A proline in a surface loop, flanked by small and mostly nonpolar residues, is the landmark of this binding site. The target is a bacterial carbohydrate kinase FGGY N-terminal domain-containing protein, and the sequence used may cover only one of its domains.

Target sequence: MSPTVLGIDLGTSSVKAVVARLDGTVVAQARGGYPVSHPRLGWSETPTGDWFDATAGAVRAAVAEAGSQPVAIGLSGQMHGVVLADEDGRAIRPAMLWSDSRAVDQIQEYDRLPDPLLARLANPLSPGMAGPLLAWLVIHEAVTYRAARWTLQPKDWLRAQLTGRFATEPSDASATLLYDIAGDTWSTELLGALGLDAAKLPPILGCSAAPAGRLTVAAAARLGLRPGVPVAAGAADTAAAALGSRLTEPERSS

Starting binder sequence: SLRELFRALAEYVYLLIRYFEAEDAGDEAEAAAIFERMKSKYEEIMELLEEVLAELRRGGRRRR

Predicted complex (target, then binder):
Amino acid sequence: MSPTVLGIDLGTSSVKAVVARLDGTVVAQARGGYPVSHPRLGWSETPTGDWFDATAGAVRAAVAEAGSQPVAIGLSGQMHGVVLADEDGRAIRPAMLWSDSRAVDQIQEYDRLPDPLLARLANPLSPGMAGPLLAWLVIHEAVTYRAARWTLQPKDWLRAQLTGRFATEPSDASATLLYDIAGDTWSTELLGALGLDAAKLPPILGCSAAPAGRLTVAAAARLGLRPGVPVAAGAADTAAAALGSRLTEPERSS
Amino acid sequence: SLRELFRALAEYVYLLIRYFEAEDAGDEAEAAAIFERMKSKYEEIMELLEEVLAELRRGGRRRR
Repeated sequence: MSPTVLGIDLGTSSVKAVVARLDGTVVAQARGGYPVSHPRLGWSETPTGDWFDATAGAVRAAVAEAGSQPVAIGLSGQMHGVVLADEDGRAIRPAMLWSDSRAVDQIQEYDRLPDPLLARLANPLSPGMAGPLLAWLVIHEAVTYRAARWTLQPKDWLRAQLTGRFATEPSDASATLLYDIAGDTWSTELLGALGLDAAKLPPILGCSAAPAGRLTVAAAARLGLRPGVPVAAGAADTAAAALGSRLTEPERSS
Repeated sequence: SLRELFRALAEYVYLLIRYFEAEDAGDEAEAAAIFERMKSKYEEIMELLEEVLAELRRGGRRRR
């Protein structure tokens, strides 16, 4: 029997866990749902505990069905949005999601930036991206922003829960409107212009091929897995996305 | 092709496991050599993924 891998796809309102052989044959899968709350018109939030609980449930169910312990874990997930967390990675407010539109005024702040700086961001502007959302938090929830040790995208937050390491990889970082594509680093000019503290942003892994870490004892217990399982960054995130894409394609099942 | 993508991903997973084995053994030279192979495989994976994603975008809908 060939070894299996675990793909976790953290979506906006549900998570999928897929156990597959290395040839792509799906052995088992499961999902867990979580609601998106809308405290005001245009706001979209989720408590991150709902993400972790649904992930743990889906992983336990998929691994039990497969009867196989995976040898590696890949994550993919919703792009954009932001999680504010303390030093230990505990969220200090509900996550703001990619579909959140509260930061529309902060999009105007971006529109006033010099064209060369905007070009280096290499993304269309959207109020649900991390940069505008953080700029909104600096103005409207300043006490909470100052209390945060980490400002993370949803997938990077989940990976930190699994590995105990706070990091992002270049492809995720490039989607924040805070990343300088040409320099392969956080844009100090933009952070300064928005009043953002660079120390709250995670370190960027040297390349997307880099290992992201290994499953901690605590996370392994919650997920029903063995501790020490490698968690990959870009390439296994790519594998998780491919597996998730294969499973969400309805033409194959019709 | 999707078959080629999964073969490349499998090789990357094998390299990842070997990377941590070398790291656990304290063999820095082996870990570094494996990491260079991981980078090469990642580039191959990204090319294959673009081909696969292009086909999926033409044939279906993707969640955001």

All structures and outcomes described here are computed from models of the binding interface, and none has been measured. The binder is a 64-residue minibinder with two helices and an arginine-rich tail. Its first helix runs from target Leu22 and Ala239 to the landmark Pro211 and the strand bearing Arg214, while its second lies along the target loop from Cys207 to Pro211. Each variant is compared with the baseline, the best design so far.

The substitution R62L, in the binder's tail, is predicted to be tolerated. Arg62 has no steady contact with the target, and the leucine only grazes target Glu251. The pose shifts without an evident benefit, and the starting design remains the baseline.

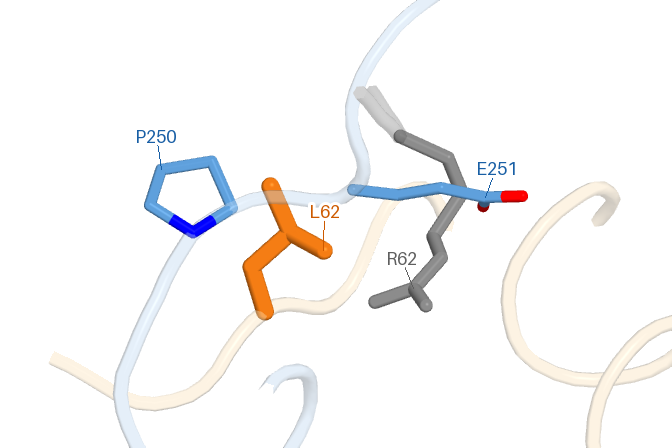
R62L near target Pro250 and Glu251, with the old binder laid onto the new pose, the old side chain in gray, the new one in orange and target residues in blue. Only one of the repeated predictions is pictured each time, with dashes for its possible hydrogen bonds; the text follows the consensus of the predictions, so the two can differ.

Combining E28R, in the second helix, with R62L leaves predicted binding about the same. Neither position holds a lasting contact with the target before or after, which probably explains why even a charge reversal matters so little. Neither substitution is kept.

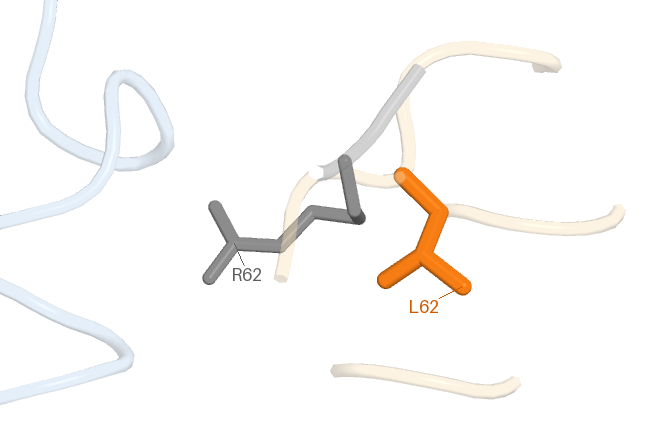
R62L in the double variant, with the old binder laid onto the new pose and no target residue near enough to draw.

Y42G, also in the second helix, gives a predicted gain. Binder Tyr42 rests against target Ser208, Ala209, Gly234 and Ala235, whereas the glycine makes only marginal contact with Ala209. Meanwhile, binder Tyr12 picks up a contact with target Ala232. Glycine usually destabilizes a helix, but removing the bulky ring may let the neighboring first helix settle better against the target. This variant becomes the baseline.

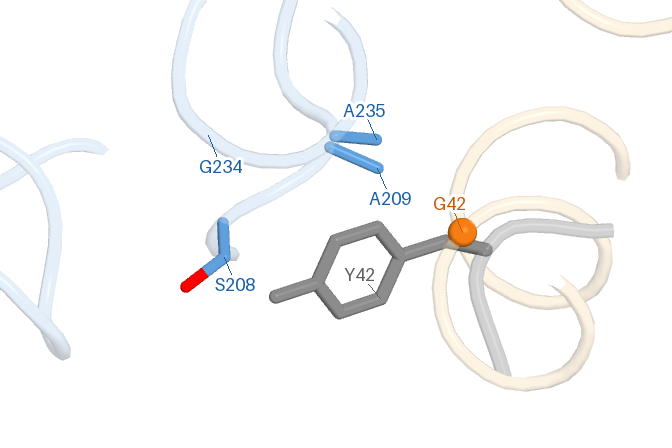
Y42G beside target Ser208, Ala209, Gly234 and Ala235.

Together, L16E and F20A in the first helix are predicted to be highly damaging. In the baseline, binder Leu16 lies against target Pro211, Pro230 and Ala232, and binder Phe20 covers Pro211, Gly213, Arg214 and Pro230. The variant has no reliable modelled pose and is discarded. Placing a charge on a nonpolar patch and removing a large ring could each be costly, but this variant cannot separate the two.

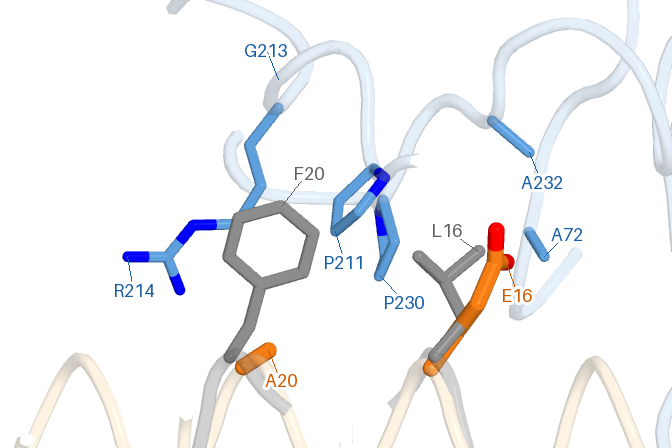
L16E and F20A laid onto the earlier design's pose, with target Ala72, Pro211, Gly213, Arg214, Pro230 and Ala232.

With F20L alone, predicted binding is much weaker. The contacts of Phe20 give way to a complex that cannot be modelled with confidence, so hydrophobic character alone appears insufficient here. A flat aromatic ring can lie against prolines and over the backbone exposed at a glycine, a fit that branched leucine probably cannot reproduce. Phe20 stays.

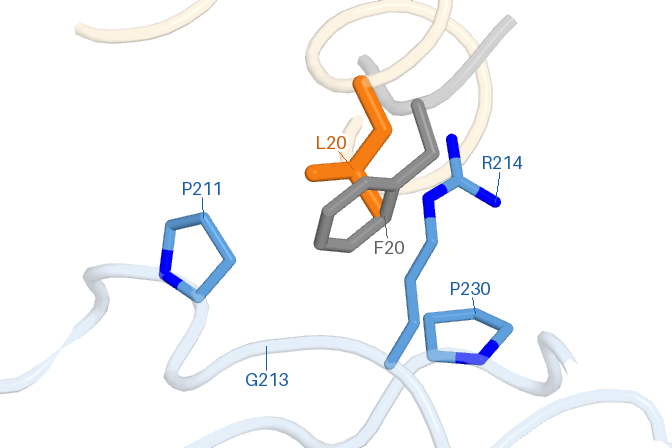
F20L with target Pro211, Gly213, Arg214 and Pro230.

L49I, in the second helix, produces no appreciable predicted change. The isoleucine reaches target Thr238 and Ala239, where the leucine has no consistent contact. These added contacts bring no clear advantage, and the baseline keeps Leu49.

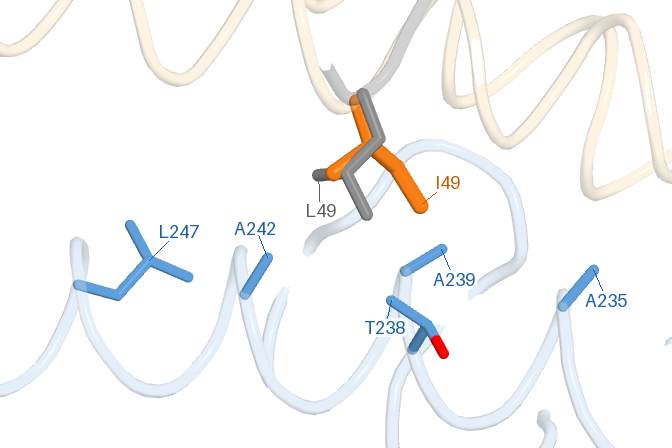
L49I near target Ala235, Thr238, Ala239, Ala242 and Leu247.

The pair F35Y and L53A, both in the second helix, is predicted to be advantageous. Binder Phe35 sits against target Cys207, Ala210 and Pro211. The tyrosine keeps the contacts with Ala210 and Pro211, gives up the one with Cys207 and forms a hydrogen bond to the backbone of target Gly206. Binder position 53 stays clear of the target as either residue, while Arg63 in the tail comes to touch target Glu251. A ring with a polar tip plausibly suits a loop that offers both nonpolar surface and free backbone groups, but the gain cannot be assigned to either substitution alone. Both enter the baseline.

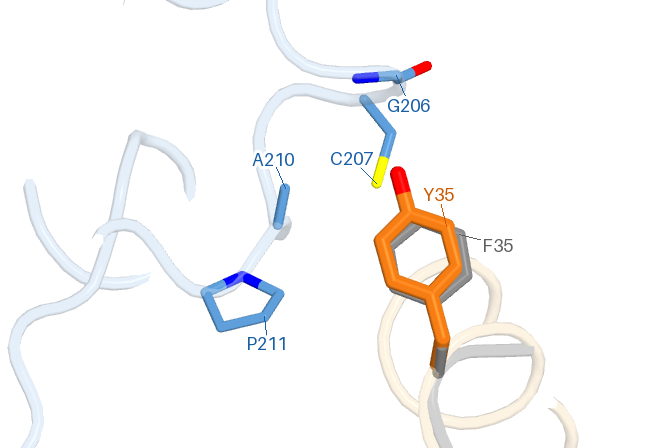
F35Y with target Gly206, Cys207, Ala210 and Pro211.

Predicted binding is essentially unchanged by E43A. This second-helix position does not engage the target as glutamate or as alanine. The model nevertheless loses the hydrogen bond from binder Tyr35 to target Gly206 and the contact of binder Arg63 with target Glu251, which suggests that neither is decisive. The substitution is not carried forward.

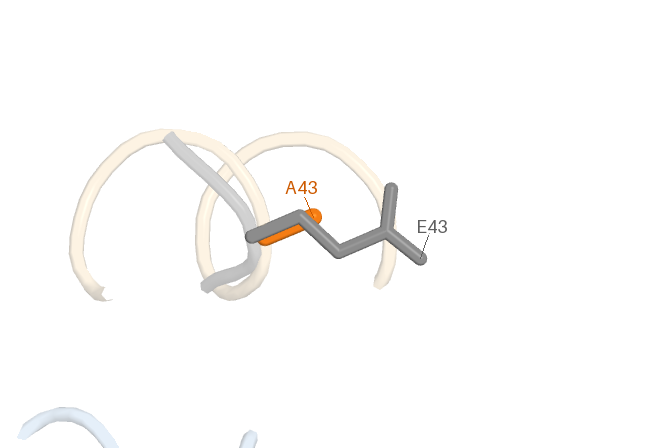
E43A, with no target residue close enough to be shown.

F20D causes a large predicted loss. The ring that covers target Pro211, Gly213, Arg214 and Pro230 is replaced by a short, charged side chain, and no dependable pose emerges. Aspartate might in principle pair with Arg214, but it seems a poor replacement for aromatic packing on this largely nonpolar surface. The baseline stands.

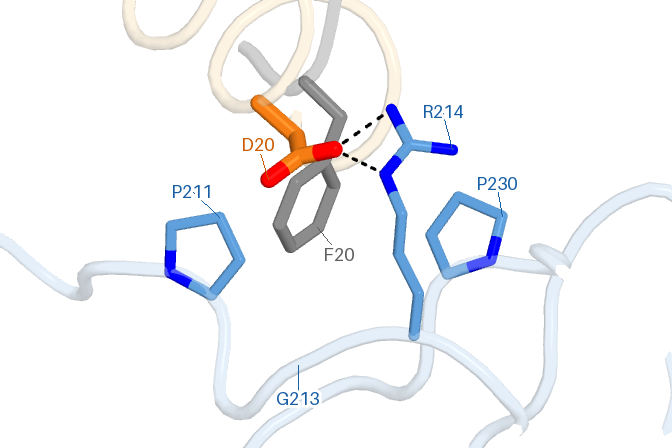
F20D with target Pro211, Gly213, Arg214 and Pro230.

L16W is predicted to be severely damaging. Binder Leu16 fits against target Pro211 and Pro230, whereas the tryptophan variant cannot be placed on the target with confidence. The likely cause is that the space between the helix and these rigid prolines is too tight for an indole ring. Leu16 is retained.

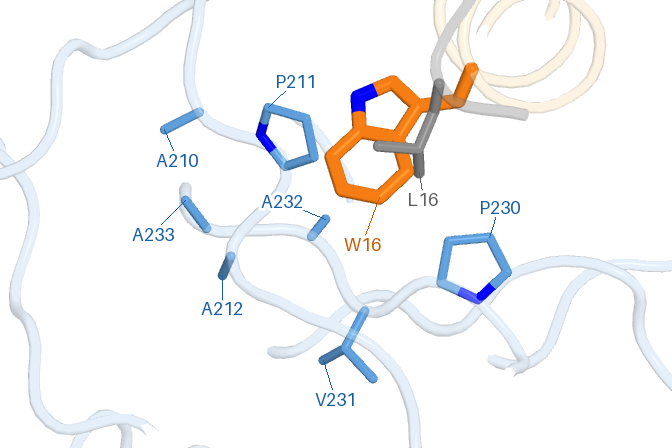
L16W among target Ala210, Pro211, Ala212, Pro230, Val231, Ala232 and Ala233.

Predicted binding is weaker with F20S. The serine touches target Arg214 and makes a backbone hydrogen bond with it, but the contacts with Pro211, Gly213 and Pro230 are gone. Elsewhere, binder Leu5 gains target Leu243 and binder Phe6 gains target Leu247, while binder Arg63 leaves target Glu251. The missing ring again offers a reasonable explanation for the loss, although the contacts do not show why serine costs less than leucine. The variant is set aside.

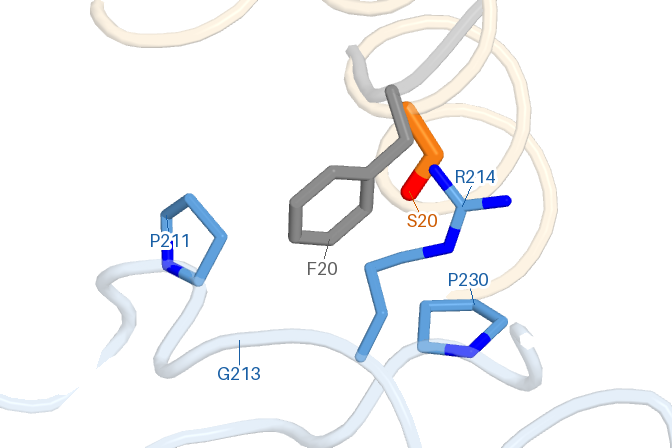
F20S with target Pro211, Gly213, Arg214 and Pro230.

L9Q, in the first helix, yields a predicted gain. Binder Leu9 contacts target Ala239, and the glutamine preserves that contact while extending to Asp237. Binder Leu5 and Phe6 also come to rest on target Ala239, and the tail contact between binder Arg63 and target Glu251 disappears. Glutamine may suit this mixed surface because its methylene groups can lie against alanine while its amide is compatible with a neighboring carboxylate, although no hydrogen bond is seen. This variant is the new baseline.

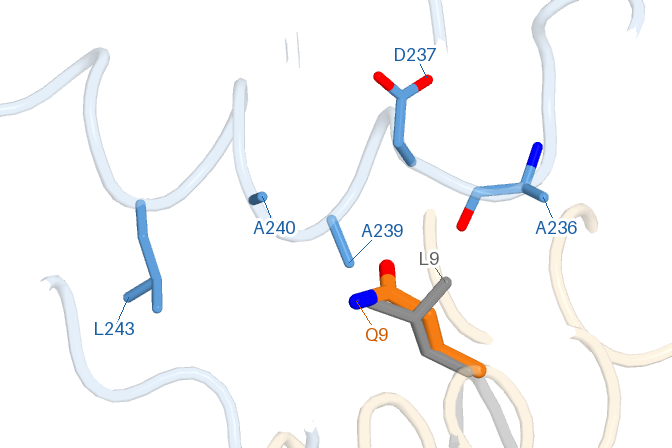
L9Q beside target Ala236, Asp237, Ala239, Ala240 and Leu243.

One helical turn further along, V13I is predicted to be damaging. Like the valine, the isoleucine touches target Val5 and Leu22, and it also reaches Ala72. However, binder Phe6 loses its contact with target Ala239. The extra carbon may overfill a snug space and nudge the helix, so the added contact does not pay off. Val13 stays.

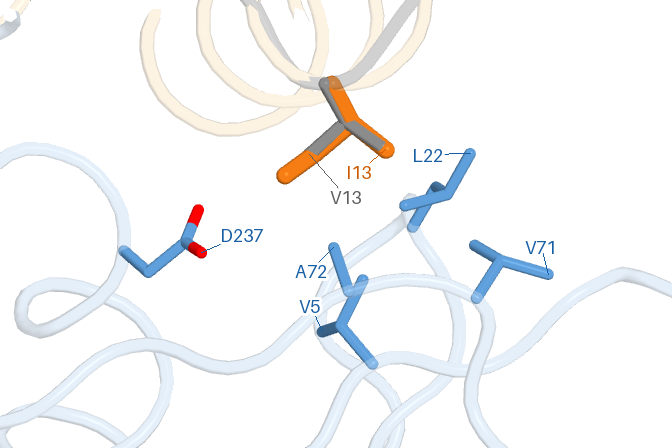
V13I with target Val5, Leu22, Val71, Ala72 and Asp237.

A predicted loss follows from I17M, in the first helix. Both side chains lie against target Val71, so the contacts do not explain the difference. Flexible methionine may simply fit less firmly than compact isoleucine, which is kept.

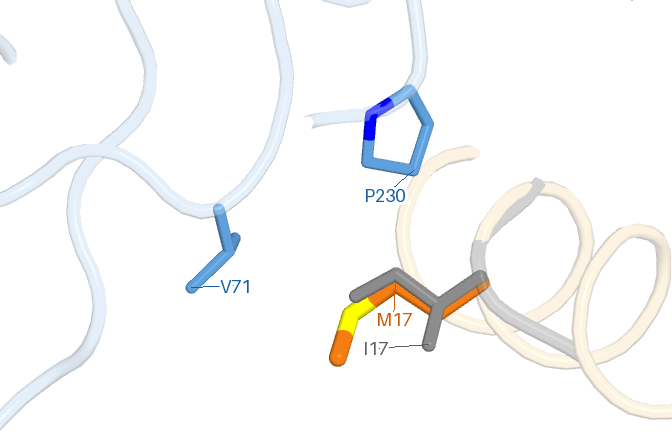
I17M near target Val71 and Pro230.

R64M, at the binder's C-terminus, is predicted to be neutral. Neither arginine nor methionine settles onto the target, consistent with a tail that contributes little, and the baseline is unchanged.

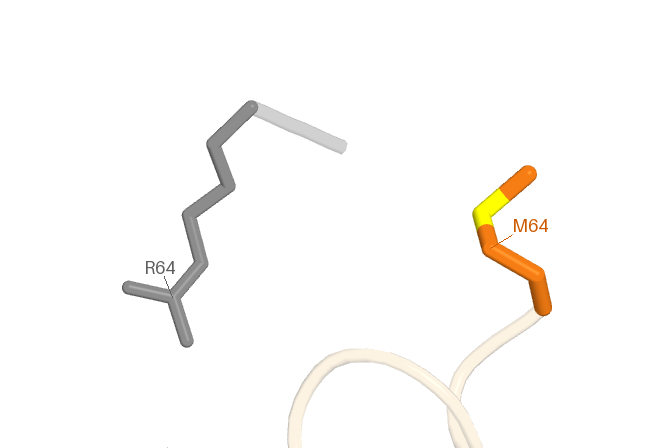
R64M, with the old binder laid onto the new pose and no target residue within drawing range.

The best design overall carries L9Q, F35Y, Y42G and L53A. Its predicted binding is much stronger than that of the starting design, and its interface is modelled with confidence.

Final binder sequence: SLRELFRAQAEYVYLLIRYFEAEDAGDEAEAAAIYERMKSKGEEIMELLEEVAAELRRGGRRRR

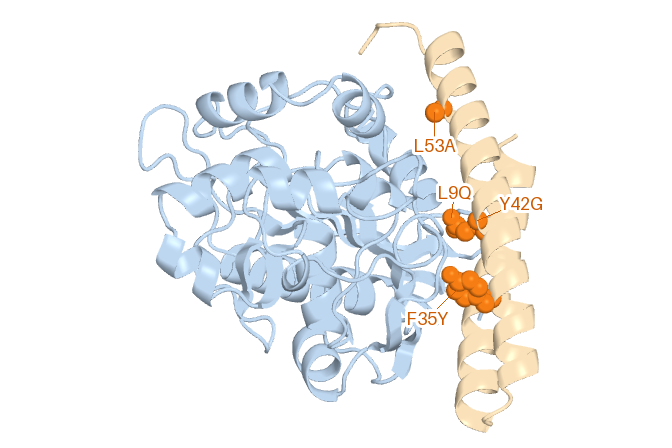
The final complex, with the target in pale blue, the binder in pale orange and the side chains that differ from the start as orange spheres.

For this target, the predictions favor a helix whose nonpolar face is closely matched in size to the surface. The binder's Phe20 and Leu16 appear to anchor it, with an aromatic ring across target Pro211, Gly213, Arg214 and Pro230 and a medium aliphatic side chain against the same prolines. Compact, branched residues are favored at binder position 13, over target Val5 and Leu22, and at position 17, against target Val71. Glutamine is preferred to leucine at binder position 9, beside target Asp237 and Ala239, and glycine to tyrosine at position 42. Binder Tyr35 suits the target's Gly206 to Pro211 loop, though its benefit is seen only together with Ala53. The hydrogen bond from binder Tyr12 to the backbone of target Ala209 and the salt bridge from binder Asp24 to target Arg214 are present in both the starting and final models, but neither residue is varied.

The predictions argue against replacing the ring at binder position 20 with an aliphatic, polar or acidic side chain, adding bulk at 13 or 16, or placing methionine at 17. They offer little reward for the changes tried in the tail or at positions 28, 43 and 49, and they favor a good fit around target Pro211 over simply adding contacts.